# A nanobody against a DUF551 domain-containing protein

The target, a DUF551 domain-containing protein: MRYWSYNEQTKSLDDSIVVTVSEDEILDMYWSWWYSKMCEKFGPEVVYRDYTKQDCIDDWVVVHWAWEVKDDETN

The starting nanobody, numbered sequentially along its chain: QVQLQESGGGLVQPGGSLRLSCAASGSVSSILAMGWYRQPPGKQREWVATIPRSGLIKYADSVKGRFAISRDNAKNTVYLQMNDLKPEDTAVYYCNARTRTGESWGQGTQVTVSS

The two are predicted to dock like this:
């Protein structure tokens, strides 16, 4: 399972103050809103056919300027 | 591994329009979103618009209703249609591509709105 870090205060790739979330946590907080917005824009048939939970996570990552937490945390 | 090339900047009168283009090459399949930022003279770079892979577009409040971002997937190119331009839109406009591991920037294209 992938984890993502982001700076909620700066909305940037700035790592000075970091919050870390799992992809399950991203879906818990973002999926319902995102799916609704996608259906509003593209129609529910298109969204059901062509979009996945990974697309939701990818959008969240972009909006929050998040970066992936690597397995090697000794960096 | 993503290279970006902007074009379409120039000089325009207030109320005018310009269309910026940004062509992506290299590892284009890794791109999660493309977007536009701008740096006004003497100011910090600021976000303008983003088109994520999903197509759920977002705009900065200052450009809503005047600017439109779009994408041509066949050309791996993103456009920024800028209408009703104002002097405060004067800036160097940068294309940005976001991947899971970071981001890539274009070289910038100058937009000047002046009478």
């Amino acid at each position: 399972m992938r984890y993502w870090s982001y700076n909620e205060q700066t909305k940037s790739l700035d790592d000075s103050i970091v919050v870390t979330v799992s992809e399950d946590e991203i879906l818990d907080m973002y999926w319902s809103w995102w799916y609704s917005k996608m259906c509003e824009k593209f129609g529910p048939e298109v969204v059901y056919r062509d979009y996945t939970k990974q697309d939701c996570i990818d959008d969240w990552v972009v909006v929050h300027w998040a970066w992936e937490v690597k397995d090697d945390e000794t960096n | 591994q993503v290279q970006l090339q902007e074009s379409g900047g120039g000089l325009v009168q207030p109320g005018g329009s310009l269309r910026l283009s940004c062509a992506a090459s290299g590892s284009v399949s890794s791109i999660l979103a493309m977007g536009w930022y701008r740096q006004p003279p003497g100011k910090q770079r600021e976000w303008v618009a983003t088109i994520p892979r999903s197509g759920l577009i977002k705009y900065a409040d200052s450009v809503k209703g005047r600017f439109a971002i779009s994408r041509d997937n066949a050309k791996n190119t993103v456009y920024l249609q800028m209408n009703d331009l104002k002097p405060e839109d004067t800036a160097v406009y940068y294309c940005n591509a976001r991947t899971r591991t970071g981001e890539s920037w274009g070289q910038g294209t100058q937009v000047t709105v002046s009478s």

All structures and outcomes here were predicted, and none was measured.

## The CDR3 and CDR1 contacts around target V62 and A66

Predicted binding by the R98P+T99L mutant trailed that of the starting design, which was the running best. In the binder's CDR3, R98 had hydrogen-bonded to the backbone of target A66, while T99 had no stable contact. Proline cannot donate that bond and also constrains the loop. However, the mutant could not be placed reliably on the target, so neither mutation could be singled out.

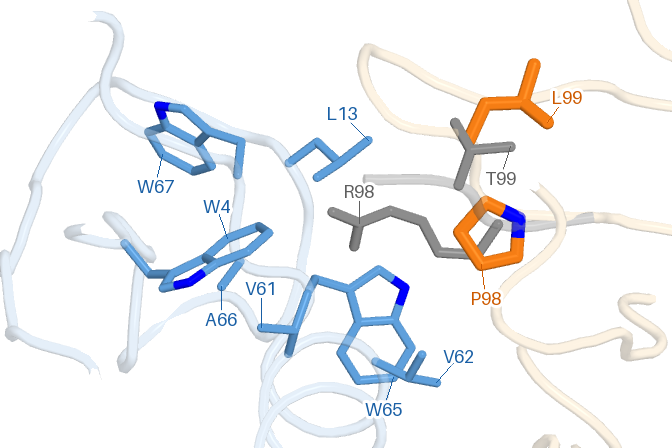
R98P+T99L laid onto the earlier design's pose near target V62, W65 and A66, with old side chains in gray, new ones in orange and target residues in blue. The close-ups each come from a single predicted structure, whose polar contacts are dashed; the description keeps to bonds found in a majority of the models.

For this binder, A33L+T50L was predicted to hinder binding. Binder A33 in CDR1 had rested against target V62, which T50 in CDR2 only grazed. The mutant had no dependable pose. Leucine suits valine chemically, but two larger side chains aimed at the same spot may have crowded it.

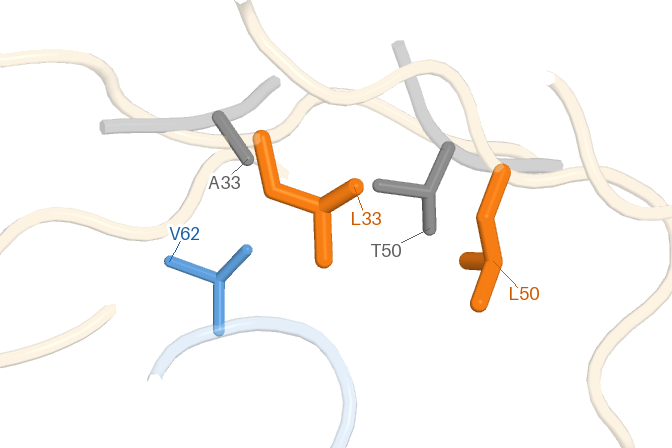
A33L+T50L beside target V62.

When L32M+R100G was introduced into the running best, modelled binding weakened. Binder L32 had lain against target D58 and V62. Binder R100 had packed against target W4 and formed a salt bridge with D58, although it sat near the like charge of target R2. Glycine would give up the favorable contacts along with that repulsion, possibly a poor trade, but the mutant's position was too uncertain to tell.

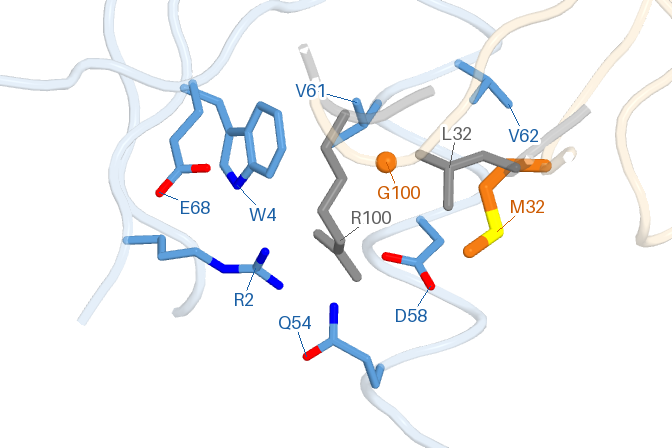
L32M+R100G among target R2, W4, D58 and V62.

## CDR2, its neighboring loops and the target helices

Computed binding by the L56I+K58G mutant fell below that of the running best. Binder L56 had nestled against K37 and M38 on a target helix, while binder K58 had only brushed target V63. No trustworthy pose emerged. Isoleucine is as hydrophobic as leucine but branches closer to the backbone, which may have spoiled the fit, and glycine may have loosened the end of CDR2.

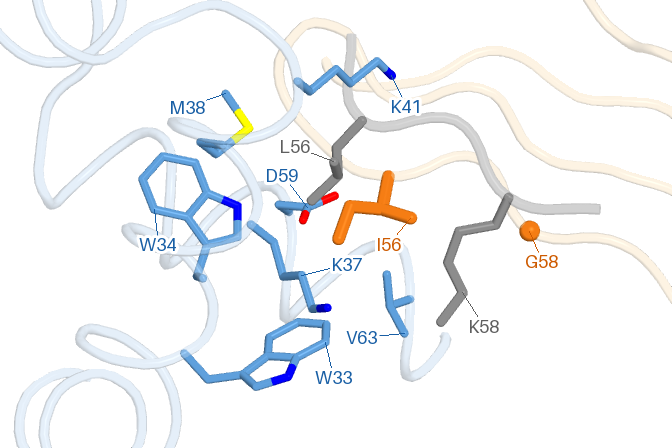
L56I+K58G near target K37, M38 and V63.

The pair L32I+L56I hindered predicted binding. The two binder leucines had covered separate patches, L32 at target D58 and V62, and L56 at target K37 and M38. Although size and hydrophobicity were preserved, the mutant lacked a well-defined pose. This suggested that side-chain shape mattered at one or both positions.

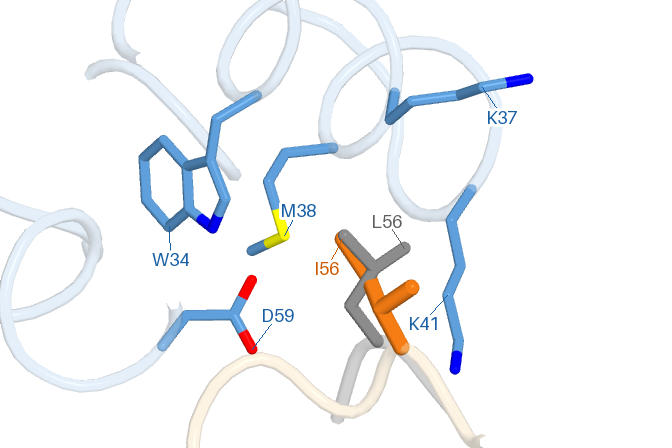
L56I beside target W34, K37 and M38.

With P52A+G55A in the running best, binding was predicted to weaken. Binder P52 had leaned on target D59, and the backbone of G55 had hydrogen-bonded to target K41. Proline and glycine both have unusual backbone preferences, so the alanines could have reshaped CDR2. That remained an inference, because the new contacts could not be established.

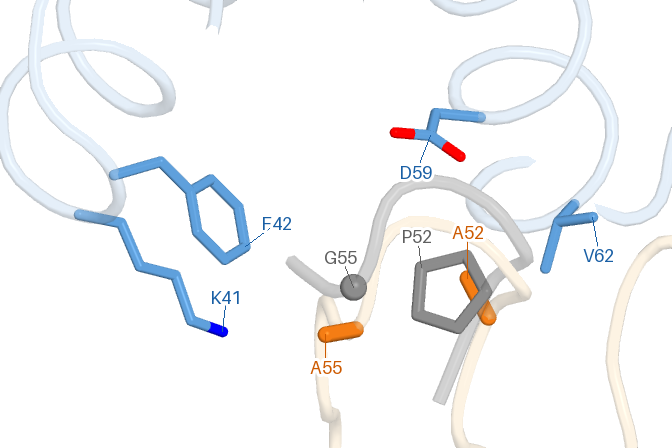
P52A+G55A near target K41, F42, D59 and V62.

The L32M+L56Y mutant lagged behind the running best in predicted binding. It put a flexible methionine where binder L32 had met target D58 and V62, and a broad aromatic ring where L56 had met target K37 and M38. No reliable complex resulted. Both replacements may have matched the helical surfaces less well than leucine.

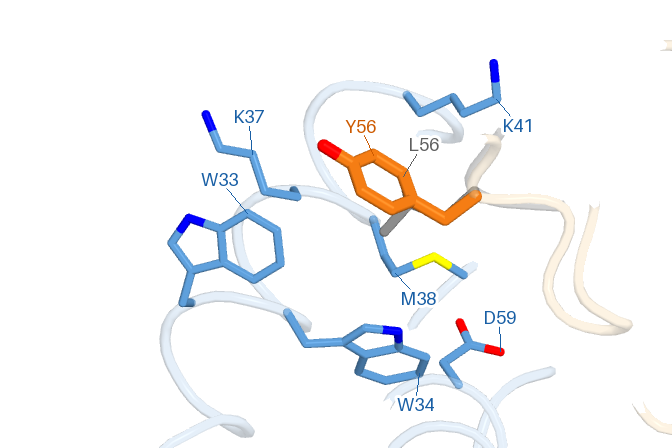
L56Y near target W33, W34, K37 and M38.

For this nanobody, I57T+R98G hurt modelled binding. Binder I57 had made only glancing contact with target K41, whereas R98 had bonded to the backbone of target A66. Glycine removed the side chain behind that bond, and threonine made the edge of CDR2 more polar. With the mutant's placement unresolved, the cost could not be assigned to either.

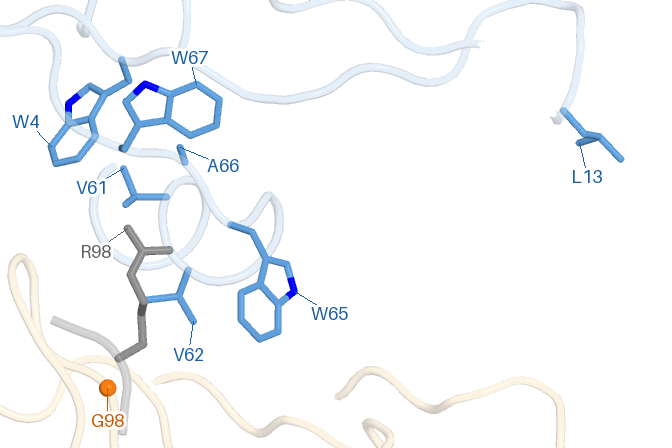
R98G near target V62, W65 and A66.

When P52G+S54G was introduced, expected binding declined. Binder S54 had touched target M38, hydrogen-bonded to target D59 and used its backbone to bond to target Y51. Binder P52 had also rested on D59. The mutant found no convincing pose, plausibly because it lacked the serine hydroxyl and now had a very flexible, glycine-rich loop. The starting design remained the running best.

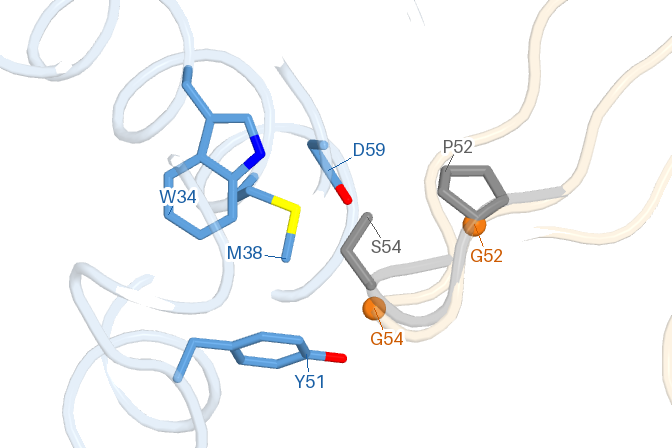
P52G+S54G laid onto the earlier design's pose near target M38, Y51 and D59.

## The patch from target D59 to W65 and the interface rim

Predicted binding by the P52L+E103Y mutant surpassed that of the running best. Binder L52 kept proline's contact with target D59 and also reached target V62. In CDR3, E103 had lacked a consistent partner, whereas Y103 lay against target W65. Each mutation added packing against a nonpolar side chain, so either could have contributed. Both were carried forward.

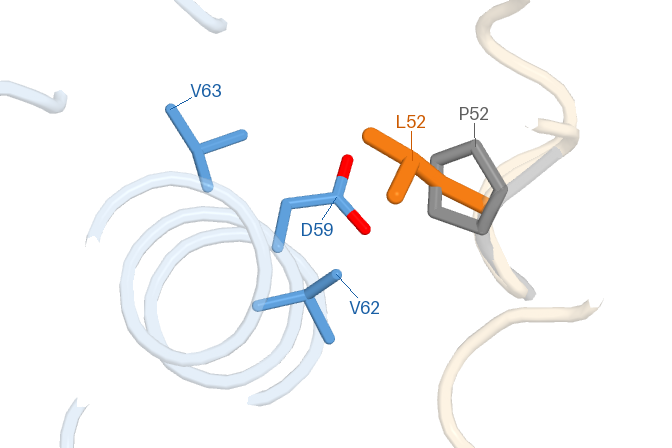
P52L beside target D59, V62 and V63.

In that background, S30E+K58N helped computed binding. Binder position 30 made no lasting contact as serine or glutamate, and N58 gave up the faint touch of K58 on target V63. The contacts therefore did not explain the gain, although the pair did make the binder's net charge more negative. This mutant became the running best.

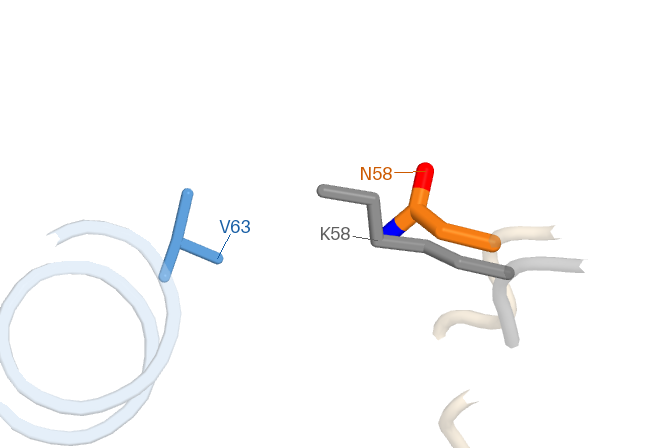
K58N beside target V63.

When L52P+Y103E was introduced into the running best, predicted binding weakened greatly. The mutations restored two starting residues. Binder P52 still touched target D59 but no longer reached V62, while E103 stayed against target W65. Elsewhere, binder Y37 gained a hydrogen bond to W65, and binder R53 lost its salt bridge with target D58. The lost contacts lay in CDR2, suggesting that leucine had helped seat that loop.

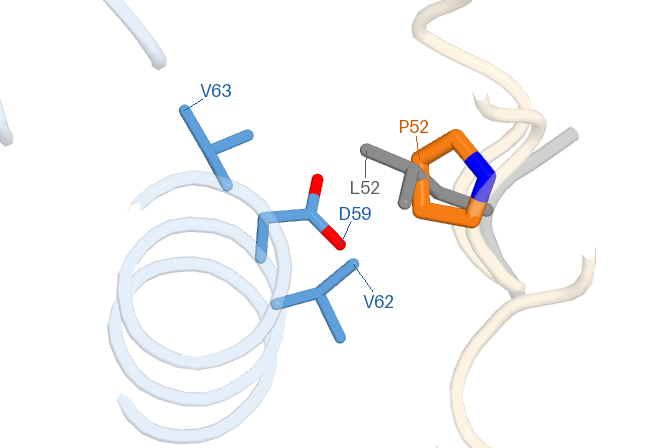
L52P beside target D59, V62 and V63.

Modelled binding by the L52S+S54G mutant fell far short of the running best. A small polar serine replaced the leucine that had covered target D59 and V62. Glycine replaced binder S54, which had engaged target M38, Y51 and D59. The mutant had no credible pose, and the combined loss of nonpolar surface and a hydrogen-bonding side chain at these sites was a likely cause.

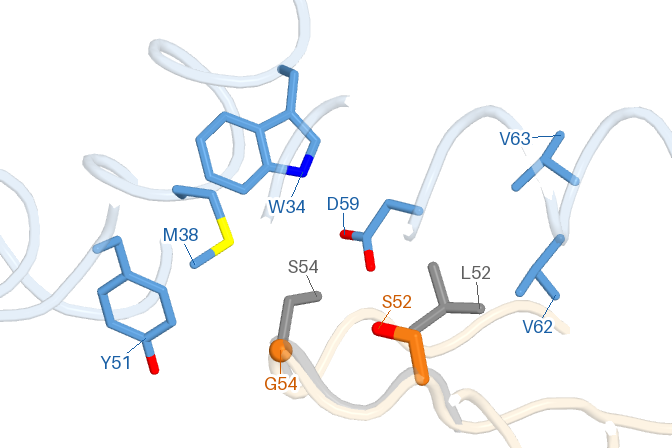
L52S+S54G laid onto the earlier design's pose near target M38, Y51, D59 and V62.

## Binder position 103 and the three loops

For this binder, L32Y+Y103K was predicted to hinder binding severely. Binder L32 had fitted against target D58 and V62, and Y103 against target W65. Tyrosine may have been too bulky at position 32, while lysine exchanged an aromatic face for a flexible, charged chain. The complex was too uncertain to separate these effects.

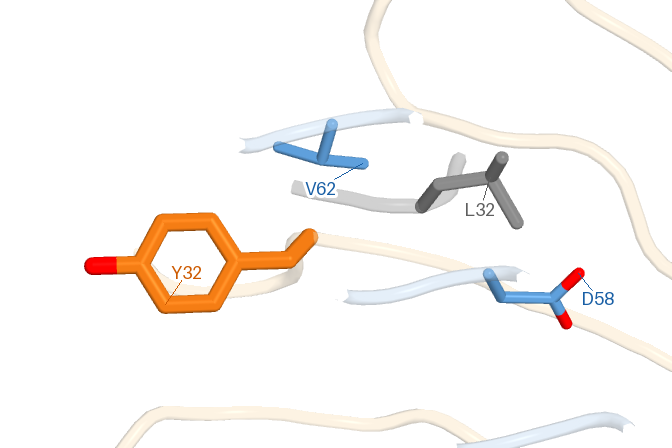
L32Y beside target D58 and V62.

Adding I57P+Y103S to the running best sharply weakened computed binding. Binder I57 had only skimmed target K41, so little direct contact was at stake there, but proline could have distorted the backbone next to L56. Serine also removed the ring that had met target W65. No secure pose was available to check either explanation.

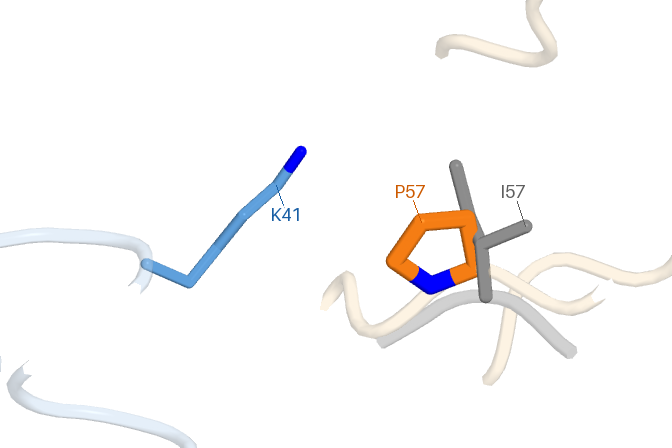
I57P beside target K41.

Predicted binding by the R98K+Y103N mutant trailed that of the running best. In the running best, binder R98 both packed against target V62 and bonded to the backbone of target A66. Lysine kept the charge and the packing but lost the hydrogen bond, perhaps because its reach is shorter. Binder N103 did not maintain tyrosine's contact with target W65.

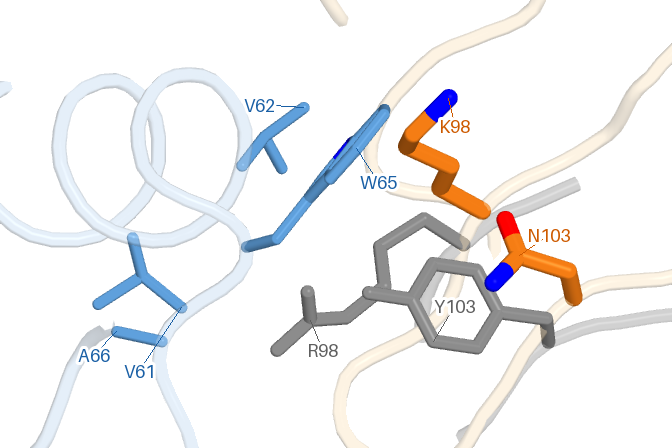
R98K+Y103N near target V61, V62, W65 and A66.

For the same binder, R98P+Y103E was about binding-neutral in the prediction. Binder P98 kept contact with target V62 without the bond to A66, and E103 had no steady hold on target W65. The preceding mutant had lost the same contacts, so they did not explain the different outcomes. Proline may have compensated by stiffening CDR3 in this background, although it had been part of a losing pair in the starting design. Neither R98 nor Y103 appeared indispensable, but the running best kept both.

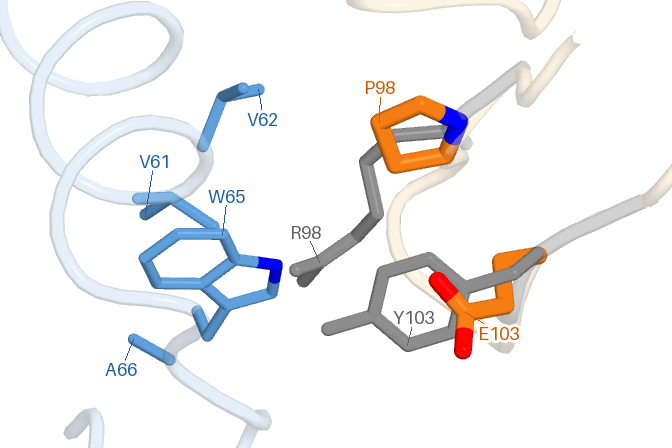
R98P+Y103E near target V61, V62, W65 and A66.

## The CDR2 turn and the surface facing target V62

When S54G+G55S was introduced into the running best, predicted binding dropped steeply. The swap moved serine away from the site where it had met target M38, Y51 and D59. It also added a side chain at binder position 55, whose backbone had bonded to target K41. The mutant could not be positioned with confidence. Every mutant that altered either residue had fared worse, suggesting that the turn depended on serine followed by glycine.

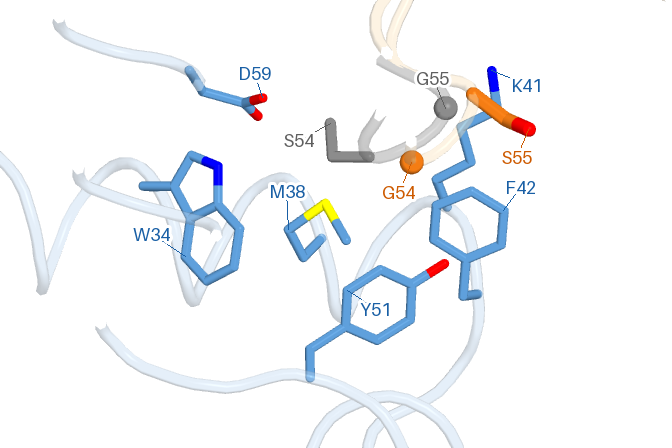
S54G+G55S laid onto the earlier design's pose near target M38, K41, Y51 and D59.

Predicted binding by the A33G+T99L mutant far surpassed that of the running best. Binder G33 only grazed target V62, where alanine had pressed against it, and position 99 had no stable contact before or after. The new contacts appeared elsewhere: binder Y37 hydrogen-bonded to target W65, binder N96 packed against the same tryptophan, and binder L52 extended to target V63.

Removing a methyl group may have let the nanobody settle more closely, which would fit the poor result of A33L+T50L. Leucine might also have adjusted CDR3, though T99L had earlier lost alongside R98P. Neither mutation was tested alone, and both were kept.

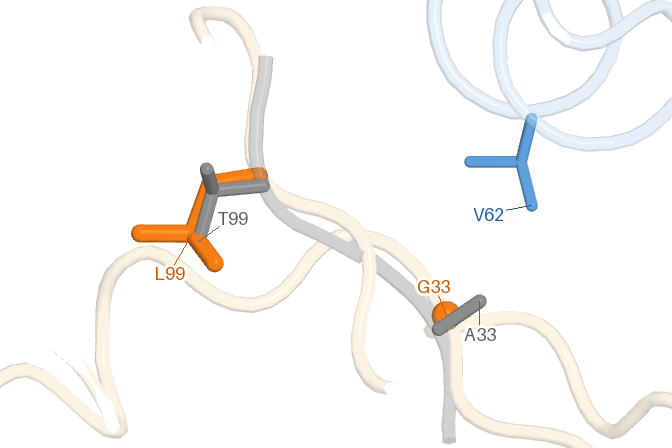
A33G+T99L with target V62.

## The whole interface

The overall best design carried S30E+A33G+P52L+K58N+T99L+E103Y. It was predicted to bind far better than the start, and its interface was modelled with confidence.

Its sequence: QVQLQESGGGLVQPGGSLRLSCAASGSVSEILGMGWYRQPPGKQREWVATILRSGLINYADSVKGRFAISRDNAKNTVYLQMNDLKPEDTAVYYCNARLRTGYSWGQGTQVTVSS

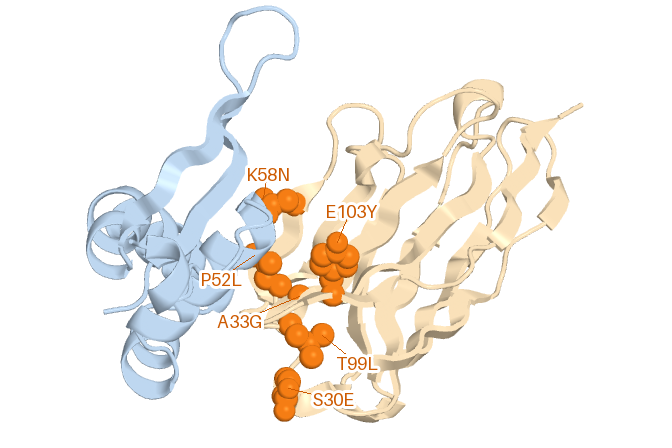
The whole final complex, with the target in pale blue, the binder in pale orange and the side chains that differ from the start as orange spheres.

Along the target helix bearing D58, D59, V62 and V63, the predictions favored leucines at binder positions 32 and 52, a minimal residue at 33, and R53 as a salt-bridge partner for D58. They also favored an intact CDR2 turn, with the S54 hydroxyl directed at target D59, the G55 backbone at target K41, and L56 against target K37 and M38.

Target W65 was best served by a largely aromatic surround of binder Y37, N96, Y103 and W105. Binder R98 reached target V62 and A66, although it and Y103 could be replaced together by proline and glutamate at little predicted cost. Binder R100 still met target W4 near the like-charged R2, but no longer bridged to D58.

Because all mutations came in pairs, preferences at single positions remained inferences. The predictions disfavored mutants with added bulk at binder positions 33 and 50, substitutes for leucine at 32 or 56, small residues or proline at 52, glycine at 100, proline at 57, or changes to the serine and glycine at 54 and 55.